Interviewer: The target is a DUF3795 domain-containing protein from Candidatus Lokiarchaeota archaeon, with this sequence: MDKNLDYRYDAYCGLYCGSCEMLKATKKNELEDVANWKSVGIEGAKCHGCKTNILYEHCRNCQLKKCAQDKNIDFCIECKEYPCLNLEEFRNNPDYPYHIEVYDNMQEIKKEGCNQWLNNQKQRWSCPSCGQEFMWYTLKCEKCGEHVSGYIRPKKKK
The binder is a minibinder of 63 residues, which starts as: GPLSPREIKRRIRRALIERLRELIRENGGNPDYQELLRRAEEAPEHESLSFYIRILREIRRLQ

In silico complex, binder last:
């Protein structure tokens, strides 16, 4: 299994990749359970984080990532144009309600450093009652049933 | 294009239900498979990928 592959939980834009459904599934080897199921089709679904070479194909073409890489910066808050219009549109996209946290995350990274921020994010996405980690769209802890501070998954528009 | 997590989950759910129905037919209505089928069929739209993977792993343990 992929236990020795490097995972990165920080993103250029301020998202915490450790709470992403696709990264968590990759890390738990859950995608491997259905890898041979042609009816499911998991090609390009694995993810080790936005700053790695193994990332969910949807995120491979992220414009915020490409911009930061071109400028050779680790986080959008390092850019002189921060917060730019592209980041503002990303933050306020109603299809991804958890994006709203990126400005607070950027400020925390700047003030306390990335390693401390990552420790705080692990806590932020852990059930306060039992410690079970949860993902962006979790509203009730899967282990103990208590309320957790995830987001309501937006409905697909018709 | 890459499938969304929502679509991946829908496809896994569909495949599990189909497989569980086959197993029930092959095993005389085994109540363990019937309970797993109930869980998969009644799962709310927002259930996690891990929820369905746990059902799959239970099927493997029963075989």
How does this starting design sit on the target?

Designer: Two of its helices and the loop at its start lie against the target. In the first helix, Ile12 rests on target Val34 and Val40, Ala15 and Leu16 on target Trp37, and Lys9 forms a salt bridge with target Glu21. In the third helix, Arg57 and Arg60 pair with target Asp33, Arg54 pairs with target Glu142, and Ser50 hydrogen-bonds to target Lys28 and Glu30. In the loop, Leu3 hydrogen-bonds through its backbone to target Tyr56. The structures and the shifts in binding I describe are all computed; none has been measured.

Interviewer: Take Ser4→Ala/Ser48→Leu/Leu56→Met. What happens?

Designer: The candidate is predicted to bind far more weakly, so the working design stays. Ser4 and Ser48 sit in loops at the edge of the interface, while Leu56 packs on target Asp33 and Trp37. The changed binder has no settled placement on the target, so contacts cannot explain the drop or say which change matters.

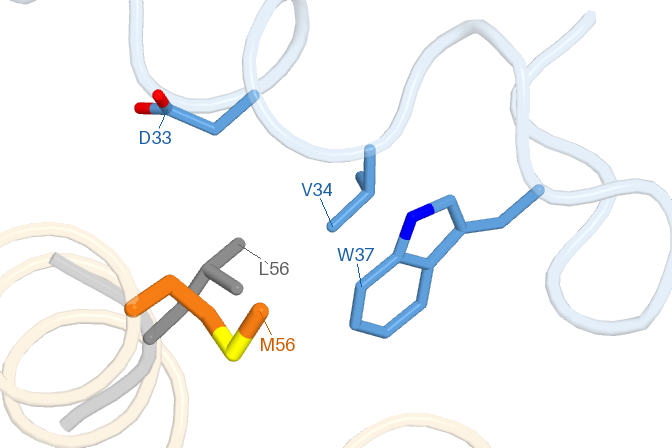
Leu56→Met laid onto the earlier pose beside target Asp33, Val34 and Trp37, with the old side chain gray, the new one orange and the target's residues blue. Throughout, dashed lines are the polar contacts of just the one model drawn; a bond that most other predictions lack is treated as absent in the text.

Interviewer: And Ile8→Tyr/Ile53→Thr/Arg54→Asp?

Designer: It underperforms in silico by a wide margin, and none of it is kept. Ile8 lies near target Met22, Val40 and Ala45, Ile53 packs on target Glu30 and Asp33, and Arg54 holds target Glu142. The model again finds no reliable pose. One likely factor is charge: aspartate at 54 would bring a negative group towards negative Glu142.

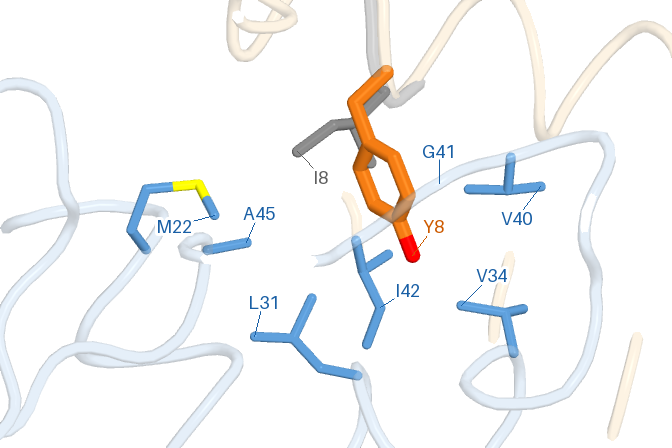
Ile8→Tyr laid onto the earlier pose, near target Met22, Val40 and Ala45.

Interviewer: Next, Pro5→Arg/Ser50→Leu.

Designer: This pair is expected to hurt badly, and the working design is unchanged. Pro5, at the start of the first helix, packs on target Met22 and Tyr56; Ser50 hydrogen-bonds to target Lys28 and Glu30. No dependable docking emerges for the candidate. Leucine's side chain cannot make Ser50's hydrogen bonds, which may contribute, but the two changes are not separated.

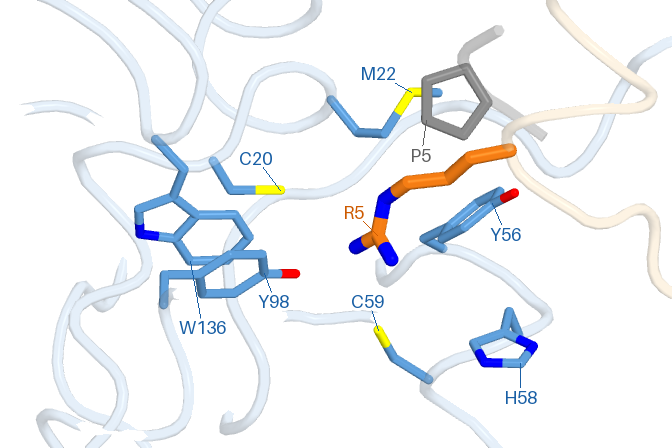
Pro5→Arg, with target Met22, Tyr56 and His58 among the residues drawn.

Interviewer: What about Arg11→Phe/Leu49→Asn/Ser50→Met?

Designer: By the score it is greatly inferior, so nothing carries forward. Arg11 packs on target Val40, Leu49 skirts target Glu21, Ala25, Glu30 and Leu31, and Ser50 has its hydrogen bonds to Lys28 and Glu30. The binder's position becomes uncertain. Methionine, like leucine before it, cannot replace serine's hydrogen bonds, though the other two changes may matter as much.

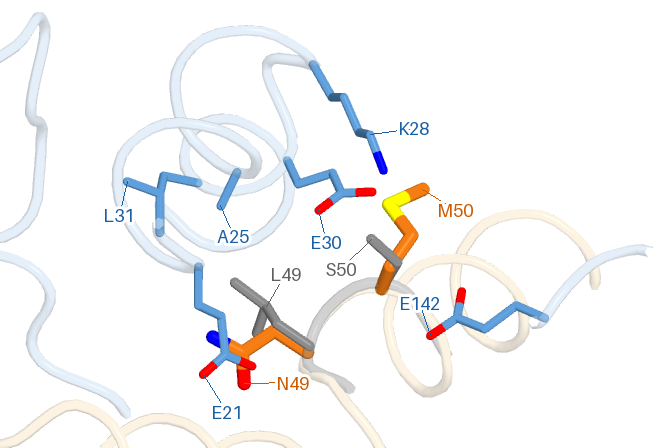
Leu49→Asn and Ser50→Met laid onto the earlier pose, near target Glu21, Lys28 and Glu30.

Interviewer: Now Pro5→Ala/Arg57→Leu.

Designer: Predicted binding weakens severely, and the working design stands. Pro5 gives up its place against Met22 and Tyr56, and Arg57 its salt bridge with target Asp33. The prediction no longer commits to one arrangement. Uncharged leucine cannot pair with Asp33, a plausible part of the loss, but alanine at 5 could share the blame.

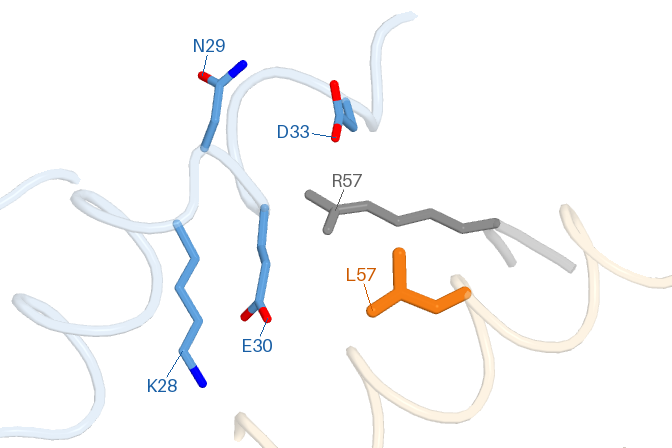
Arg57→Leu, close to target Asp33 and Glu30.

Interviewer: Ala15→Glu, on its own?

Designer: It is predicted to bind more tightly, and Glu15 joins the working design. Residue 15 faces target Trp37 from the first helix. Alanine only packs there; glutamate keeps that packing and adds a hydrogen bond to target Ser39. Nearby, Arg19 now packs on Trp37 too. Since this is the only change, the gain belongs to it, probably because glutamate is longer and polar.

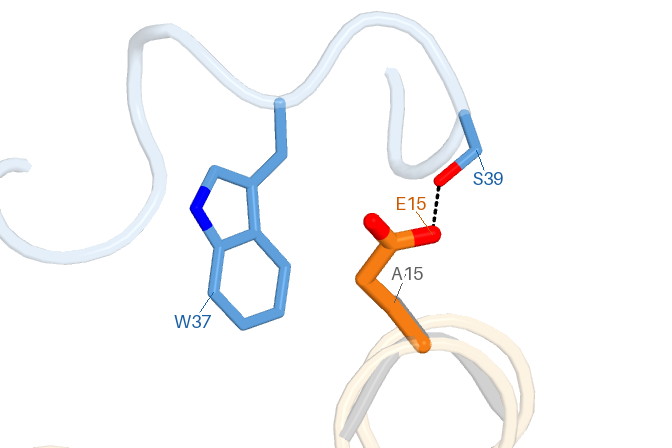
Ala15→Glu, with target Trp37 and Ser39.

Interviewer: Then Ile12→Leu/Arg19→Glu.

Designer: The pair is expected to hurt, and by a lot, so both residues revert. Ile12 sits on target Val34 and Val40, and Arg19 packs on Trp37. After the change no trustworthy pose remains to compare. Glutamate is shorter than arginine and may cover Trp37 less well, but this candidate alone cannot divide the blame.

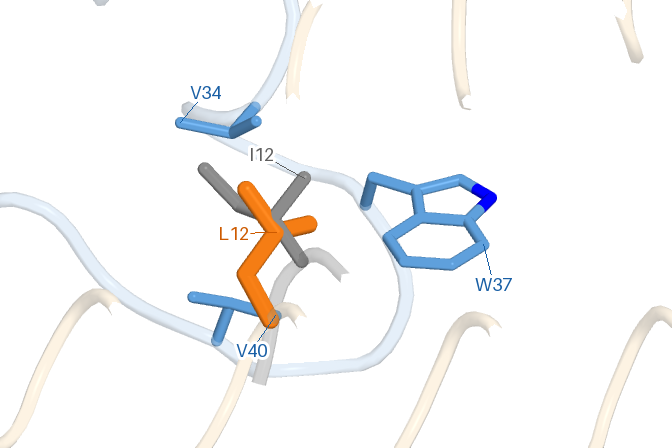
Ile12→Leu, with target Val34, Trp37 and Val40.

Interviewer: How does Glu15→Asp/Leu56→Val do?

Designer: It is inferior by the score, clearly though not drastically, and is not kept. Asp15 still packs on Trp37 and hydrogen-bonds to Ser39. Val56 keeps Trp37 but loses Asp33, while Arg11 gains a hydrogen bond to the backbone of Ser39 and Arg60 packs on Asp33. The contacts roughly balance, so they do not explain the result.

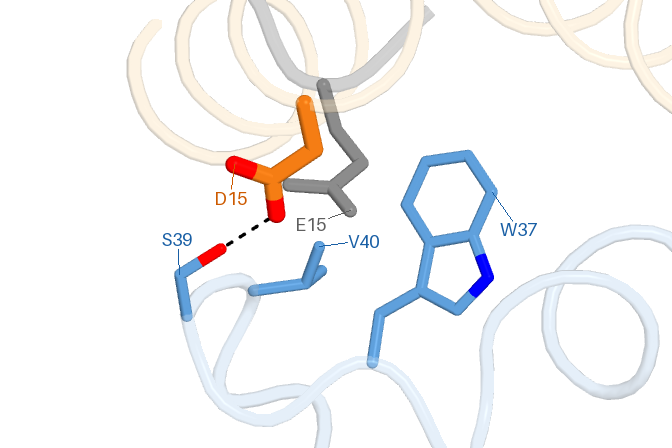
Glu15→Asp, with target Trp37, Ser39 and Val40.

Interviewer: Ile12→Leu by itself?

Designer: It is predicted to weaken binding, so isoleucine stays. Leu12 touches Trp37 and Val40 but loses Val34, while Arg11 gains a hydrogen bond to the backbone of Ser39. The two side chains are equally oily and similar in size, so the difference may lie in shape: isoleucine possibly fits better beside Val34.

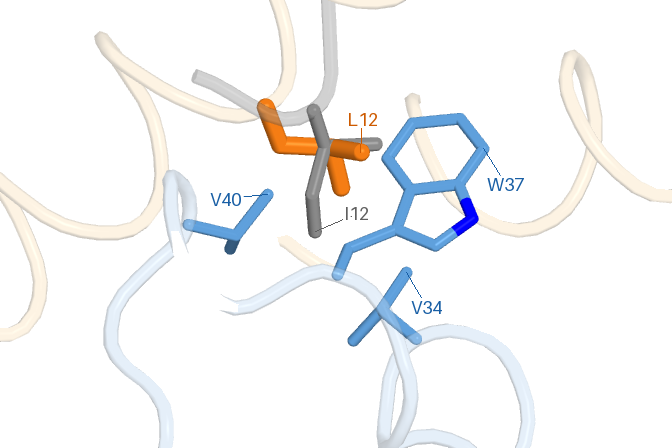
Ile12→Leu as a single change, among target Val34, Trp37 and Val40.

Interviewer: Try Leu3→Tyr/Arg57→Asn.

Designer: The candidate falls far behind in predicted binding, and the working design does not move. Yet the loop gains: Tyr3 packs on target Val40 as well as Gly41 and keeps its backbone hydrogen bond to Tyr56, while neighbouring Pro2 reaches Gly44, Tyr56 and His58. Across the interface, Asn57 merely grazes Asp33. Losing the positive charge opposite Asp33 is the likelier cause, though the pair is untested separately.

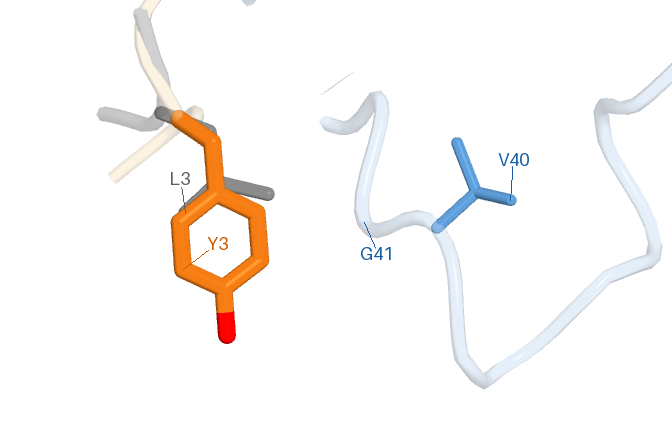
Leu3→Tyr, with target Val40 and Gly41.

Interviewer: And Arg54→Gln/Leu56→Val?

Designer: It roughly ties with the working design, which is retained. Gln54 has no lasting contact where Arg54 held Glu142. Val56 stays on Trp37 but leaves Asp33, and Leu3 loses Gly41. In return, Arg11 hydrogen-bonds to the backbone of Val40 and Arg60 packs on Asp33. The salt bridge to Glu142 therefore seems to add little overall, unless the other change hides its cost.

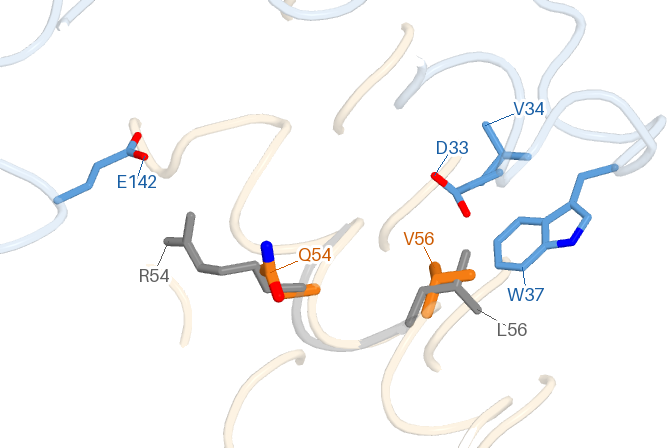
Arg54→Gln and Leu56→Val, near target Glu142, Asp33 and Trp37.

Interviewer: Leu3→Tyr/Glu47→Ala?

Designer: This one outperforms in silico, and both changes enter the working design. Tyr3 packs on Val40 and Gly41, pairs backbone to backbone with Gly41 and keeps its backbone bond to Tyr56. Pro2 settles on Gly44, Ala45 and Tyr56, although Leu16 loses its packing on Trp37. Ala47 only skims Glu21 and Glu142. Tyrosine's larger surface may help, as may removing a negative charge near those two acids; the pair does not tell us which.

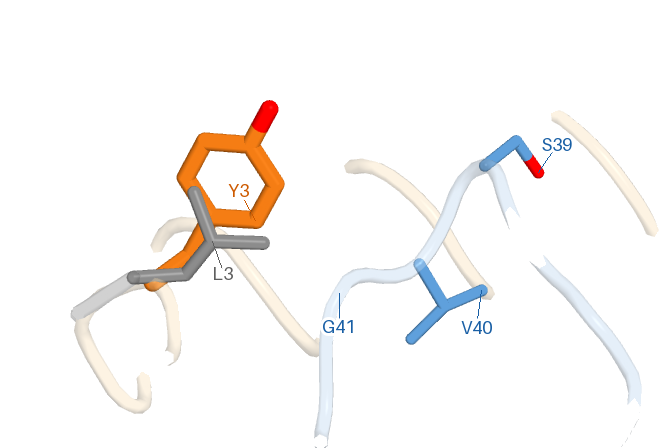
Leu3→Tyr, with target Ser39, Val40 and Gly41.

Interviewer: Ser4→Pro/Ile12→Leu?

Designer: Little changes in predicted binding, and the working design is kept as it is. Pro4 stays at the fringe near Tyr56 and His58, just as serine does. Leu12 holds Val34 and Val40 and adds Trp37, and Pro2 gains Ile42. These extra contacts bring no visible benefit, and the contacts do not say why.

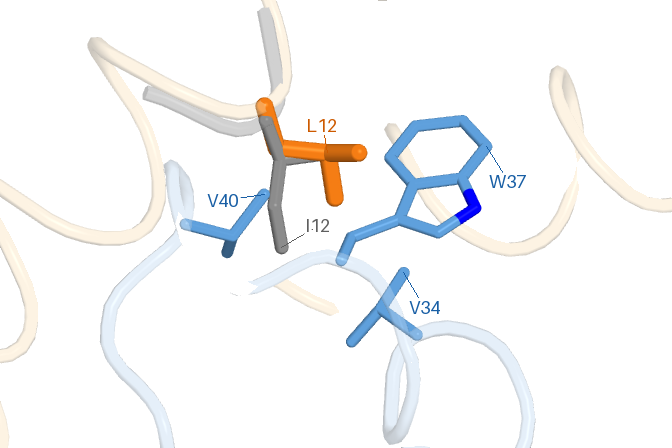
Ile12→Leu in the updated working design, with target Val34, Trp37 and Val40.

Interviewer: Now Tyr3→Leu/Leu16→Lys.

Designer: Together they are predicted to bind much more weakly, so both are dropped. Tyr3 has its contacts with Val40, Gly41 and Tyr56 at stake; Leu16 lies near Trp37. No firm pose survives. Leucine at 3 is tolerated in earlier working designs, so lysine at 16, a charge in place of an oily side chain near Trp37, is the stronger suspect, but not a proven one.

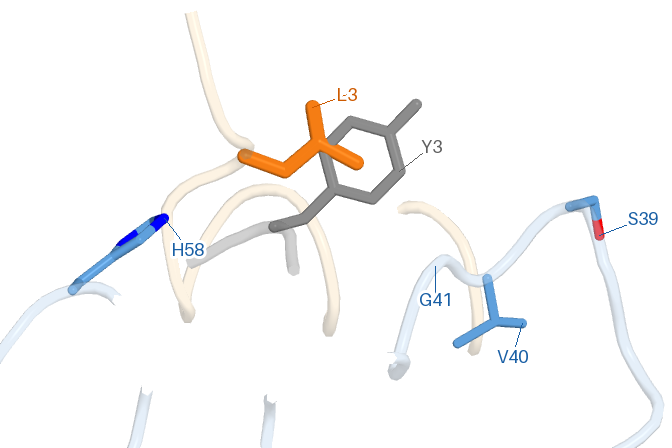
Tyr3→Leu laid onto the earlier pose, near target Val40, Gly41 and His58.

Interviewer: Pro2→Ala/Ile12→Leu/Ile53→Val?

Designer: Expect a plain loss in binding, according to the prediction; nothing is adopted. Ala2 keeps Gly44 and Tyr56 but gives up packing on Glu43, Ala45 and Glu57, and its backbone bond moves from His58 to Glu57. Leu12 and Leu16 gain Trp37, and Val53 keeps Glu30 and Asp33. Elsewhere, Tyr3 loses its backbone pairing with Gly41, Arg19 its packing on Trp37, and Ser48 its backbone bond to Glu142. Those losses may outweigh the gains, but no single change can be blamed.

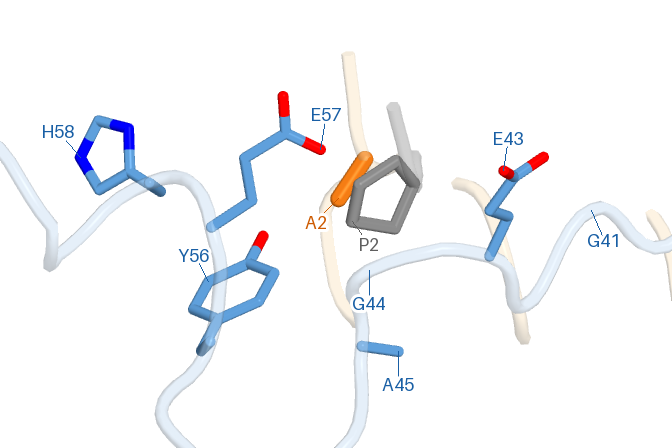
Pro2→Ala, with target Glu43, Gly44, Tyr56 and His58 among the residues drawn.

Interviewer: Then Pro2→Ala/Ser4→Pro/Arg6→Tyr.

Designer: The prediction is for stronger binding, and all three changes carry forward. Ala2 now pairs backbone to backbone with Glu43, hydrogen-bonds through its backbone to Glu57 and His58, and packs on Gly44, Ala45 and Tyr56. Pro4 remains peripheral. Arg6 has a like charge close to target Arg153 and a hydrogen bond to the backbone of Pro154; Tyr6 gives up both and packs on Arg153 and Lys156. Relief from that repulsion is a plausible contributor, but the credit is shared.

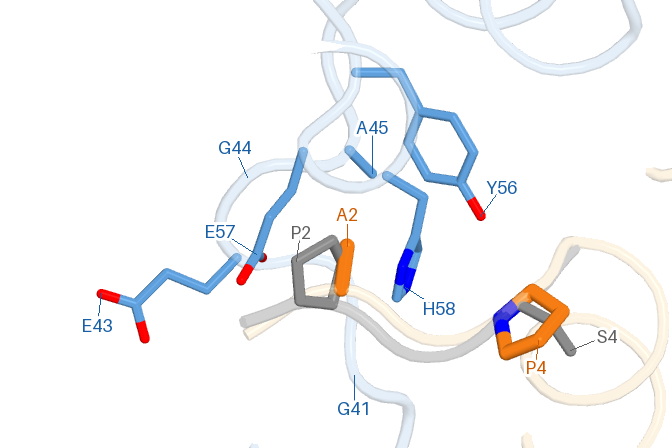
Pro2→Ala and Ser4→Pro, near target Glu43, Tyr56, Glu57 and His58.

Interviewer: Pro5→Lys/Ile8→Ala/Glu15→Asp?

Designer: It is far inferior by the score, and the working design holds. Pro5 packs on Met22, Ile8 on Met22 and Ile42, and Glu15 on Trp37 with its bond to Ser39. The changed binder cannot be placed with confidence. Alanine offers much less oily surface than isoleucine, which may matter at 8, but the three changes are not told apart.

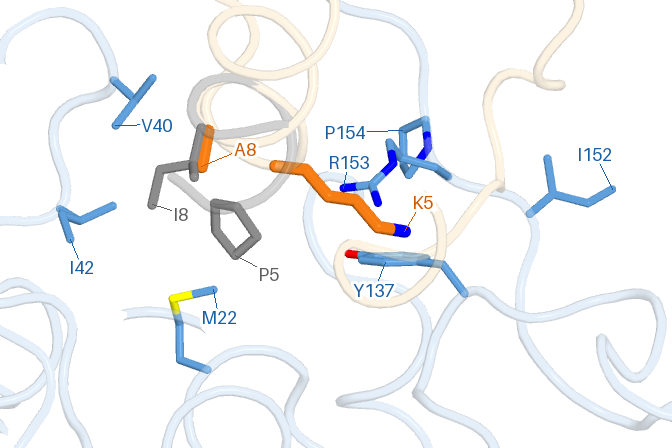
Pro5→Lys and Ile8→Ala laid onto the earlier pose, near target Met22, Ile42 and Arg153.

Interviewer: And Gly1→Ala/Ala2→Leu/Lys9→Met?

Designer: Predicted binding suffers heavily, so the three are rejected. Ala1 gains contacts with Ile42, Glu43 and Glu57, but Leu2 keeps only Glu57. Met9 just brushes Glu21 and Met22, and the salt bridge with Glu21 is gone. Tyr3 also loses its backbone pairing with Gly41, Ile12 loses Val34, and Ser48 loses its backbone bond to Glu142. Methionine's lack of charge opposite Glu21 probably hurts, alongside the disturbed loop.

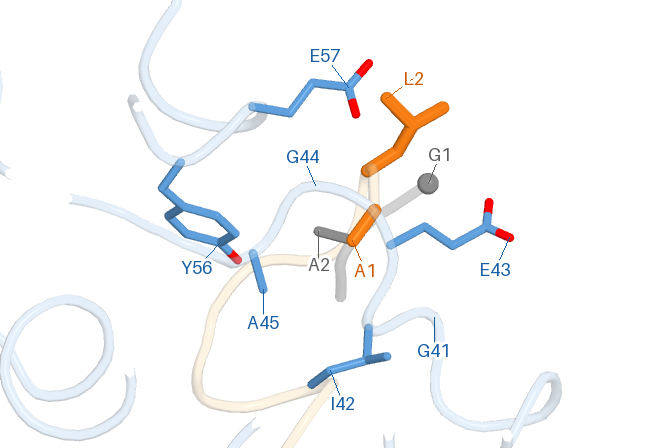
Gly1→Ala and Ala2→Leu, with target Ile42, Glu43, Tyr56 and Glu57 among the residues drawn.

Interviewer: Which design is best overall, then?

Designer: The one carrying Pro2→Ala, Leu3→Tyr, Ser4→Pro, Arg6→Tyr, Ala15→Glu and Glu47→Ala. It is predicted to bind far more tightly than the starting design. Its sequence is: GAYPPYEIKRRIRRELIERLRELIRENGGNPDYQELLRRAEEAPEHASLSFYIRILREIRRLQ

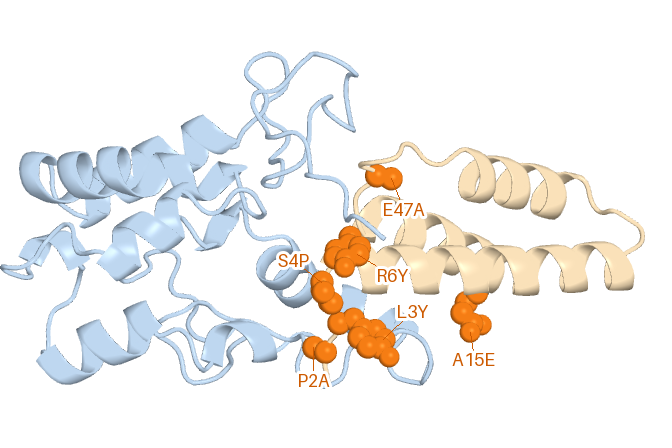
The whole final complex, with the target pale blue, the binder pale orange and the side chains that differ from the start shown as orange spheres.

Interviewer: So what does this target want from a binder?

Designer: The predictions favor a first helix with oily residues at 8, 12 and 16, facing target Met22, Ile42, Val34, Val40 and Trp37. At 12, isoleucine is the safer choice: leucine alone is predicted to weaken binding, though it breaks even beside Pro4. At 15, glutamate is the clearest lesson, since it adds a bond to Ser39 and was tested alone. Keep Lys9 opposite Glu21, and Arg19 against Trp37.

In the loop, a small residue at 2 and tyrosine at 3 go with close backbone pairing to the target, although both arrive with other changes. Tyrosine at 6 avoids a positive charge beside Arg153.

On the third helix, keep Arg57 for Asp33; both uncharged replacements come with large predicted losses. Arg60 also pairs with Asp33 but is never varied. Ser50 suits Lys28 and Glu30, and its oily replacements fare badly in company. Position 54 looks more forgiving: glutamine is tolerated, while aspartate near Glu142 is a risk.

Avoid, too, replacing Pro5: arginine, alanine and lysine all appear in candidates that fail heavily, though never alone. Most of these lessons come from combined changes, so single changes are the natural way to firm them up.